User: The target is a PepSY domain-containing protein from Shewanella.

Target sequence: MRLILATLLLWCSAAFAAPSPMLSLFRDGQHLVPAAAIASAEAQNLGEIIEFIAEINDGKLVYRFTLVDPHSRNQSELTLDGVDGKVLDNHTRKLAKDASPLALALMLQQRQQRFSMLTQLALVHNNGYLQQAELDQDLGISYLELKVLDENGSHKLAYDIEHQRQLPLLKWD

Starting minibinder: SSSSGFDADEPDDPNESLEEFGKRMPPELLFLYRKYKKRLKKAKSEKERKKILKRAKKVMRELYKKWEKEEERKRREEEEQ

Folding the sequences together gives this model.
């Protein structure tokens, strides 16, 4: 009776403290890690990546990208298979000449900086896995907003592209 | 590019927009600025908009003081080493 109760409590505790399913998929040796998925997306020649998201759809890891070709003004929404990097979906639309995604892609080209390089620099002192990254400009600041996943959960950081430094984010409760 | 042009205890200028105010803030407050920018876009009246703007500036001033204090502490520690 006491061993059964302890076993049941242990199962309930494991259910509450279960590690992230996404972290398990990143570490199982069967899935592309985020850095490899980003490299695969860059190889599609759809322009500059401005957004990256790792998600689980029906138990399946997928990688979603927003890519912008500033020459053609095409924005592509690309989905890659998390196992082999195969293209699952690619939806393209034309951007207006003044669209903010276009300005972001132009900025990367003018700086000769690739999204893959920027994410590597932003995470050089971090041992977690990239879960999300978004390139943005606001208030005259060009930055990368990142969400990183490790054993302690997800946490956000930002990377100032111009000054090549992490931005410690101030919290307000 | 320091904080010399900003006084966290300055009186509010109701004619200064959130964008103008935000440009004077350190980049570390960027996500808080964006949070209030979204709330301003959802405001249904000019009264609500002014309330959100005043609160945003107050909160960011308070956090600017904390940031400035922390940067000075870091600077002192680097010089003492």
């Amino acid at each position: 009776m006491r061993l059964i109760l302890a076993t049941l409590l242990l199962w309930c505790s494991a259910a509450f403290a279960a590690p992230s399913p996404m972290l398990s998929l990143f570490r199982d040796g069967q899935h592309l890690v985020p850095a490899a998925a980003i490299a695969s997306a860059e190889a599609q020649n759809l322009g500059e990546i401005i957004e990256f998201i790792a998600e689980i759809n029906d138990g399946k890891l997928v990688y979603r990208f927003t890519l912008v070709d500033p020459h053609s003004r095409n924005q592509s929404e690309l989905t890659l298979d998390g196992v082999d990097g195969k293209v699952l979906d690619n939806h393209t639309r034309k951007l207006a000449k003044d669209a903010s995604p276009l300005a972001l892609a132009l900025m990367l080209q003018q700086r000769q900086q690739r999204f893959s390089m920027l994410t590597q620099l932003a995470l050089v002192h971090n041992n977690g896995y990239l879960q999300q990254a978004e390139l943005d400009q606001d208030l005259g600041i060009s930055y990368l907003e990142l969400k990183v996943l490790d054993e302690n959960g997800s946490h956000k950081l930002a990377y100032d592209i111009e000054h090549q430094r992490q931005l410690p984010l101030l919290k307000w409760d | 590019s320091s904080s010399s042009g900003f006084d966290a205890d300055e009186p509010d200028d109701p004619n200064e927009s959130l964008e103008e105010f935000g440009k004077r803030m350190p980049p570390e407050l960027l996500f808080l600025y964006r949070k209030y920018k979204k709330r301003l876009k959802k405001a249904k009246s000019e009264k609500e908009r002014k309330k959100i703007l005043k609160r945003a500036k107050k909160v960011m001033r308070e956090l600017y003081k904390k940031w400035e204090k922390e940067e000075e502490r870091k600077r002192r520690e680097e010089e003492e080493q």

All structures and outcomes here are predictions, untested by experiment. How does the first trial, L30V/Y36F, fare?

Expert: It ranks lower, so the start remains the incumbent. Both edits sit in the binder's second helix, where Leu30 rests against target Tyr143 and Tyr36 grazes target Trp172. The variant has no reliable placement on the target, and neither edit can be blamed individually.

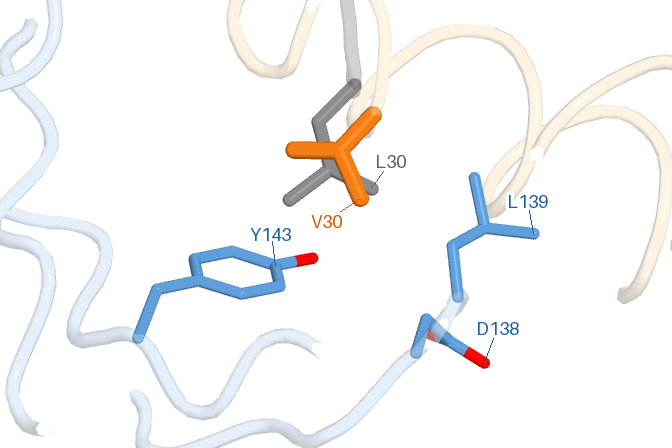
L30V beside target Asp138, Leu139 and Tyr143, with the old side chain gray, the new one orange and target residues blue. The close-ups each come from a single predicted structure, whose polar contacts are dashed; the discussion ignores those that don't recur across predictions.

User: What does F31M do?

Expert: The modelled interface improves, and F31M is carried forward. In helix 2, methionine meets the same target residues as phenylalanine: Tyr143, Glu145, Ala158 and Leu169. Its flexible chain may let the helix settle better against this patch. Binder Glu28 loses its salt bridge to target Arg165 but gains a backbone hydrogen bond with Leu170. Binder Leu32 and Arg34 now reach target Trp172 and Glu134, respectively, while binder Pro27 and Val59 give up some packing.

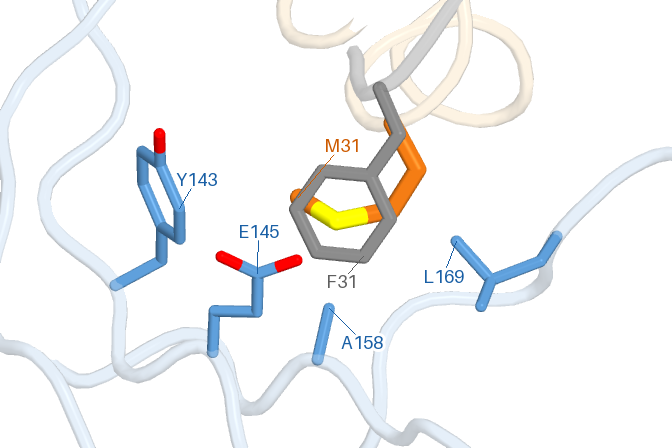
F31M with target Tyr143, Glu145, Ala158 and Leu169.

User: And L63V, in helix 3?

Expert: The ranking hardly moves, so Leu63 stays. Leucine touches target Leu170, Lys171 and Trp172, whereas the shorter valine reaches only Leu170. Binder Glu28 also loses its backbone hydrogen bond, while Pro27 regains target Ile141. The contacts don't explain why the losses cost so little.

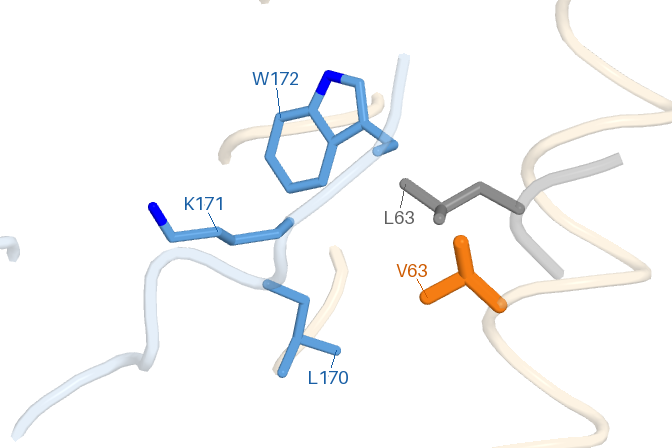
L63V with target Leu170, Lys171 and Trp172.

User: What happens with Y33F?

Expert: The modelled interface deteriorates sharply, and the edit is dropped. Tyr33, in binder helix 2, lies against target Asp138 and Leu139; with phenylalanine, no dependable complex emerges. Only the hydroxyl is removed, which suggests it matters, perhaps as a polar partner for the nearby aspartate.

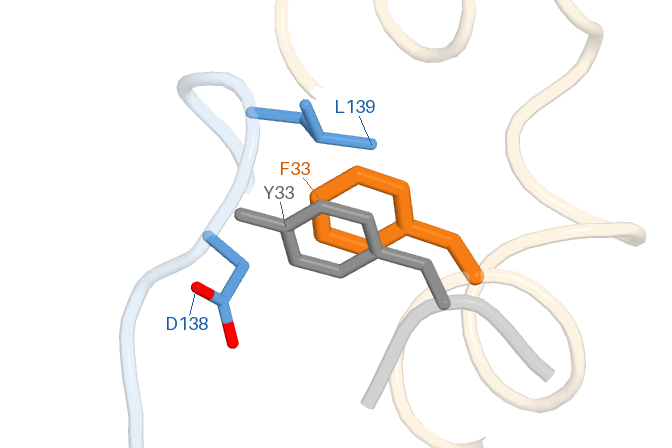
Y33F with target Asp138 and Leu139.

User: What about Y33D?

Expert: It ranks far below the incumbent, and its position on the target is uncertain. Aspartate is polar, but it has no ring to cover target Leu139 and would bring a negative charge near Asp138. Either could contribute.

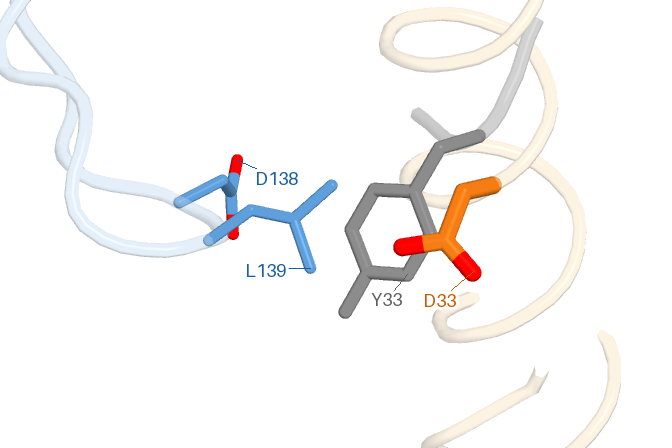
Y33D laid onto the earlier design's pose, with target Asp138 and Leu139.

User: And Y33M?

Expert: This is predicted to diminish binding greatly, so Tyr33 stays. Again there is no trustworthy arrangement to inspect. Methionine could offer target Leu139 a nonpolar surface, but hydrophobicity alone appears insufficient here.

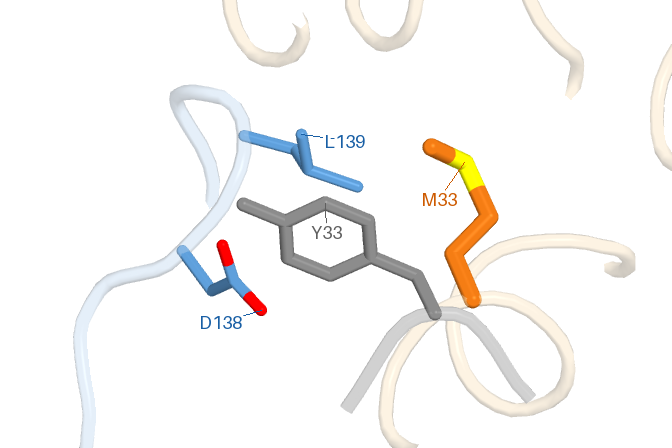
Y33M with target Asp138 and Leu139.

User: How does L29M/W67M compare?

Expert: The pair ranks higher and becomes the incumbent. Binder Leu29, in the loop before helix 2, and Trp67, in helix 3, both lean on target Leu170. After the edits, Met29 only brushes it and Met67 has no lasting target contact. Binder Tyr36 gains packing with target Trp172, while Glu28 lets go of target Leu170 and Tyr33 of target Asp138. These changes, mostly losses, don't account for the gain, and the trial cannot separate the edits.

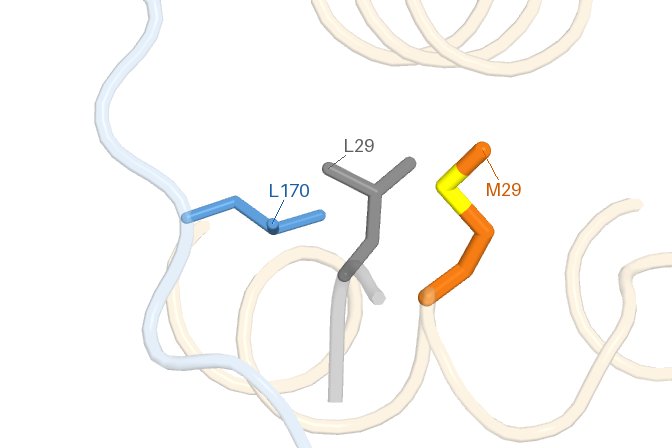
L29M with target Leu170.

User: What comes of Y36A?

Expert: It ranks about level, leaving the incumbent in place. Alanine still touches target Trp172 from helix 2, binder Ala56 joins it there, and Met29 settles against target Leu170. Closer packing by these residues may offset the missing ring.

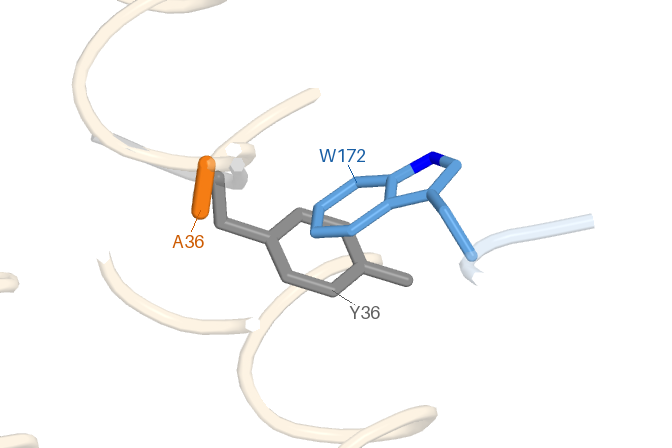
Y36A with target Trp172.

User: How about K35W?

Expert: Predicted binding is essentially unchanged, and Lys35 is retained. This helix 2 lysine lies against target Trp172, while tryptophan finds no stable partner. The lysine's contact seems dispensable, and a larger aromatic surface does not automatically add packing.

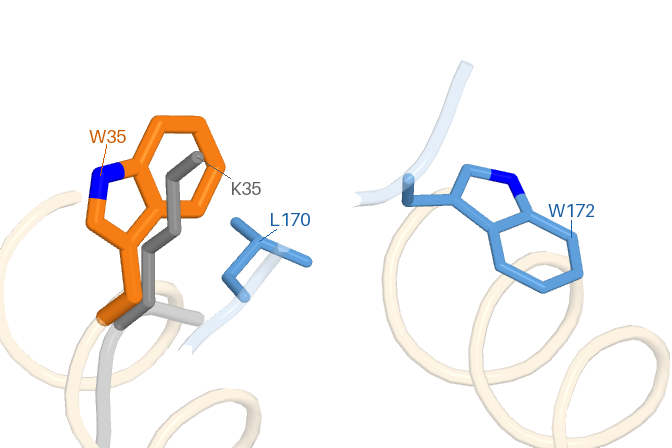
K35W with target Leu170 and Trp172.

User: What is the result for L32F/Y33L?

Expert: The modelled interface deteriorates severely, and neither edit is kept. In the incumbent's helix 2, Leu32 contacts target Trp172 and Tyr33 contacts target Leu139. The variant cannot be placed with confidence. Given the other Tyr33 replacements, losing tyrosine could be enough, so the effect of L32F remains unknown.

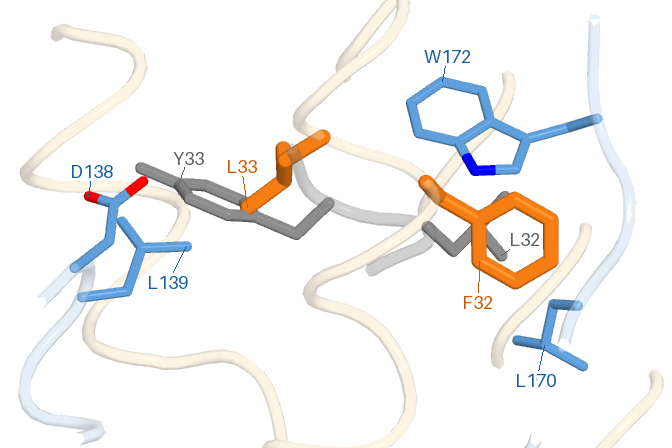
L32F/Y33L with target Asp138, Leu139, Leu170 and Trp172.

User: And Y36A/M67W?

Expert: Together they are predicted to boost binding, and both are carried forward. Ala36 keeps contact with target Trp172, and the restored Trp67 covers target Pro168 and Leu170, where Met67 has no steady hold. Binder Lys23, Met29 and Tyr33 pick up target Leu139, Leu170 and Asp138, respectively, though binder Leu63 leaves Leu170. Since Y36A alone is neutral against the same incumbent, the tryptophan probably supplies the gain, at least alongside Ala36. Its broad ring would suit that nonpolar stretch of loop.

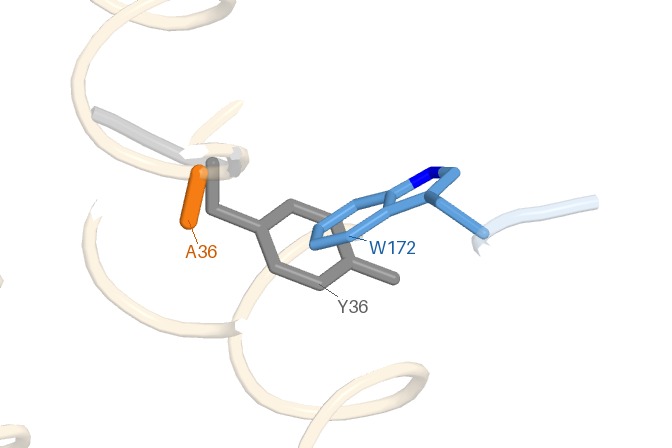
Y36A with target Trp172.

User: Where does R39Y/V59W rank?

Expert: Lower, so the incumbent holds. Binder Arg39 in helix 2 and Val59 in helix 3 both touch target Trp172. Trp59 maintains that contact, but Tyr39 only skims the ring and binder Met60 loses it. The added bulk may crowd the space around the target's tryptophan, though either edit could be responsible.

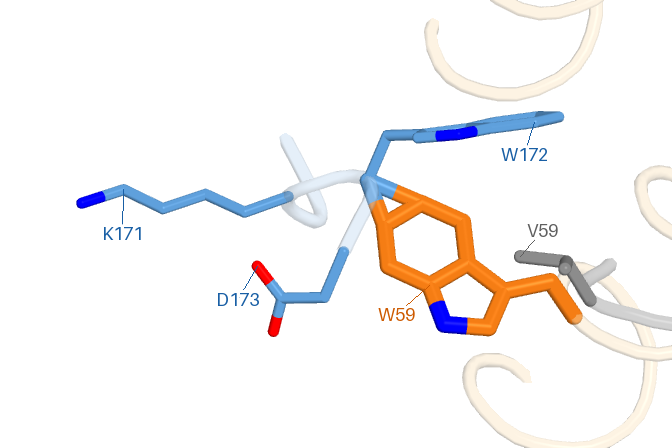
V59W with target Lys171, Trp172 and Asp173.

User: What does L30V do by itself?

Expert: It improves the modelled interface, giving a new incumbent. At the start of helix 2, valine keeps leucine's contacts with target Asp138, Ile141 and Tyr143, and exchanges Leu139 for Leu167. Binder Glu28, Met29 and Met31 gain target Arg165, Pro168 and Leu167, respectively. Meanwhile binder Lys23 leaves target Leu139, and Arg34 loses a salt bridge to target Asp138. The compact valine may let this segment sit closer. The lower rank of L30V/Y36F could therefore reflect Y36F or the different surrounding sequence.

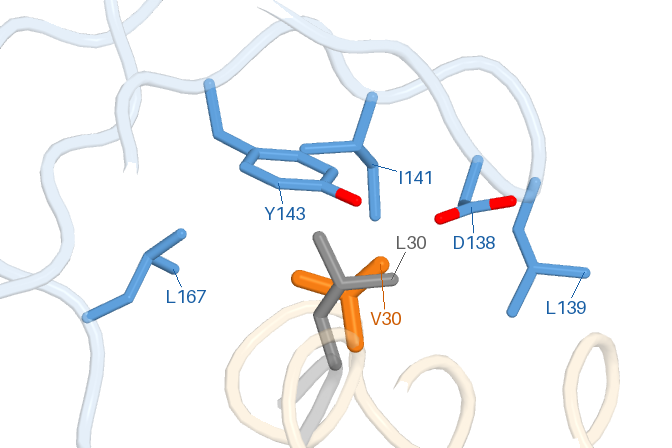
L30V with target Asp138, Leu139, Ile141, Tyr143 and Leu167.

User: How does L63F fare?

Expert: It is predicted to diminish binding and is set aside. From helix 3, Leu63 touches target Trp172, whereas phenylalanine lands on Leu170. Binder Met29 loses target Pro168 and Leu170, and Glu28 stops packing against target Arg165, although binder Arg39 gains a hydrogen bond to the target's Trp172 backbone. With valine tolerated earlier, the likely trouble is a large ring displacing its neighbours.

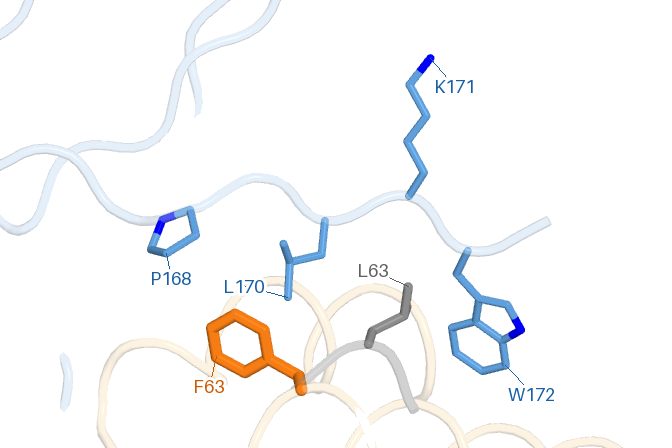
L63F with target Pro168, Leu170, Lys171 and Trp172.

User: What about R39L?

Expert: The modelled interface holds steady, and the incumbent keeps Arg39. Leucine meets target Trp172 from helix 2 as arginine does, while binder Lys35 loses its hydrogen bond to the backbone of target Leu170. Aliphatic packing seems to matter more than charge at position 39.

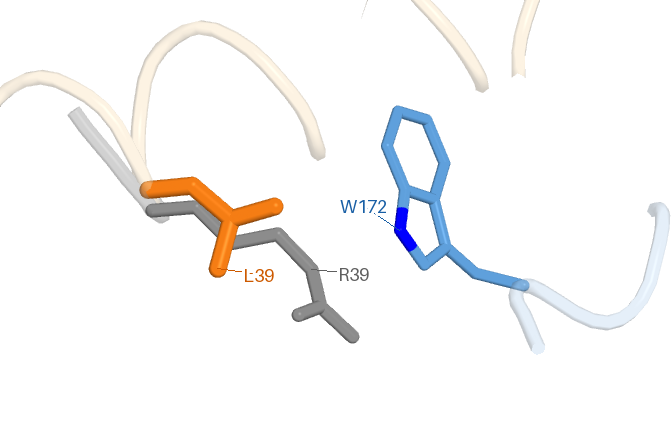
R39L with target Trp172.

User: And Y33I/W67F?

Expert: That variant ranks far lower and is discarded. In the incumbent, Tyr33 sits against target Asp138 and Leu139, and Trp67 against target Pro168 and Leu170. With both made smaller, no convincing complex is predicted. This fits the other Tyr33 replacements, but the share due to W67F is unresolved.

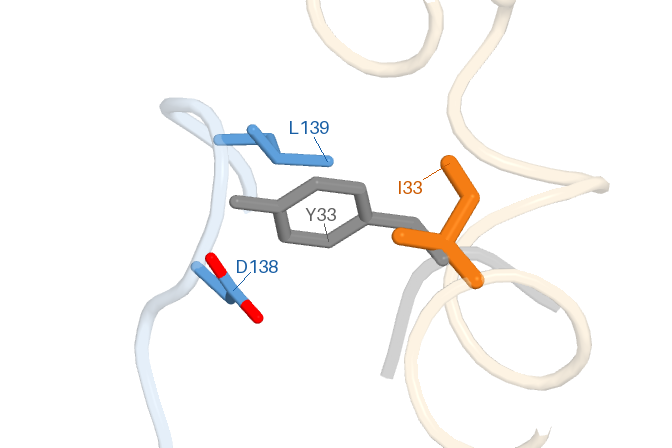
Y33I with target Asp138 and Leu139.

User: Which design is best overall?

Expert: The one carrying L29M/L30V/F31M/Y36A, with Trp67 as in the start. It ranks far higher than the starting design, and its interface is predicted with confidence.

Its sequence: SSSSGFDADEPDDPNESLEEFGKRMPPEMVMLYRKAKKRLKKAKSEKERKKILKRAKKVMRELYKKWEKEEERKRREEEEQ

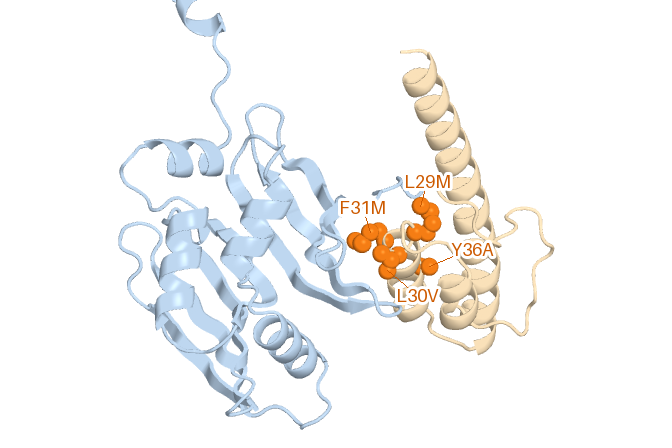
The whole final complex, with the target pale blue, the binder pale orange and side chains that differ from the start as orange spheres.

User: What does this target want from a binder?

Expert: The predictions favor a helix that combines nonpolar packing with charge pairing. Binder Val30 and Met31 cover the strand surface around target Tyr143, where compact valine and flexible methionine each rank above the residue they replace. Binder Arg34 forms salt bridges with target Glu134, Asp136 and Glu145 and a hydrogen bond with Tyr143. Binder Lys37 pairs with target Asp138, and Glu28 with target Arg165, though no trial tests these charges.

Binder position 33 appears to need tyrosine's ring and hydroxyl together, beside target Asp138 and Leu139. Every variant lacking it ranks far lower.

Along the target's terminal loop, the predictions favor binder Met29 and a broad Trp67 over target Pro168 and Leu170. Target Trp172 is surrounded by largely aliphatic surface from binder Leu32, Lys35, Ala36, Arg39, Ala56, Val59, Met60 and Leu63. Positions 35 and 39 tolerate some change, but the predictions argue against adding aromatic bulk through L63F or R39Y/V59W and, above all, against replacing Tyr33.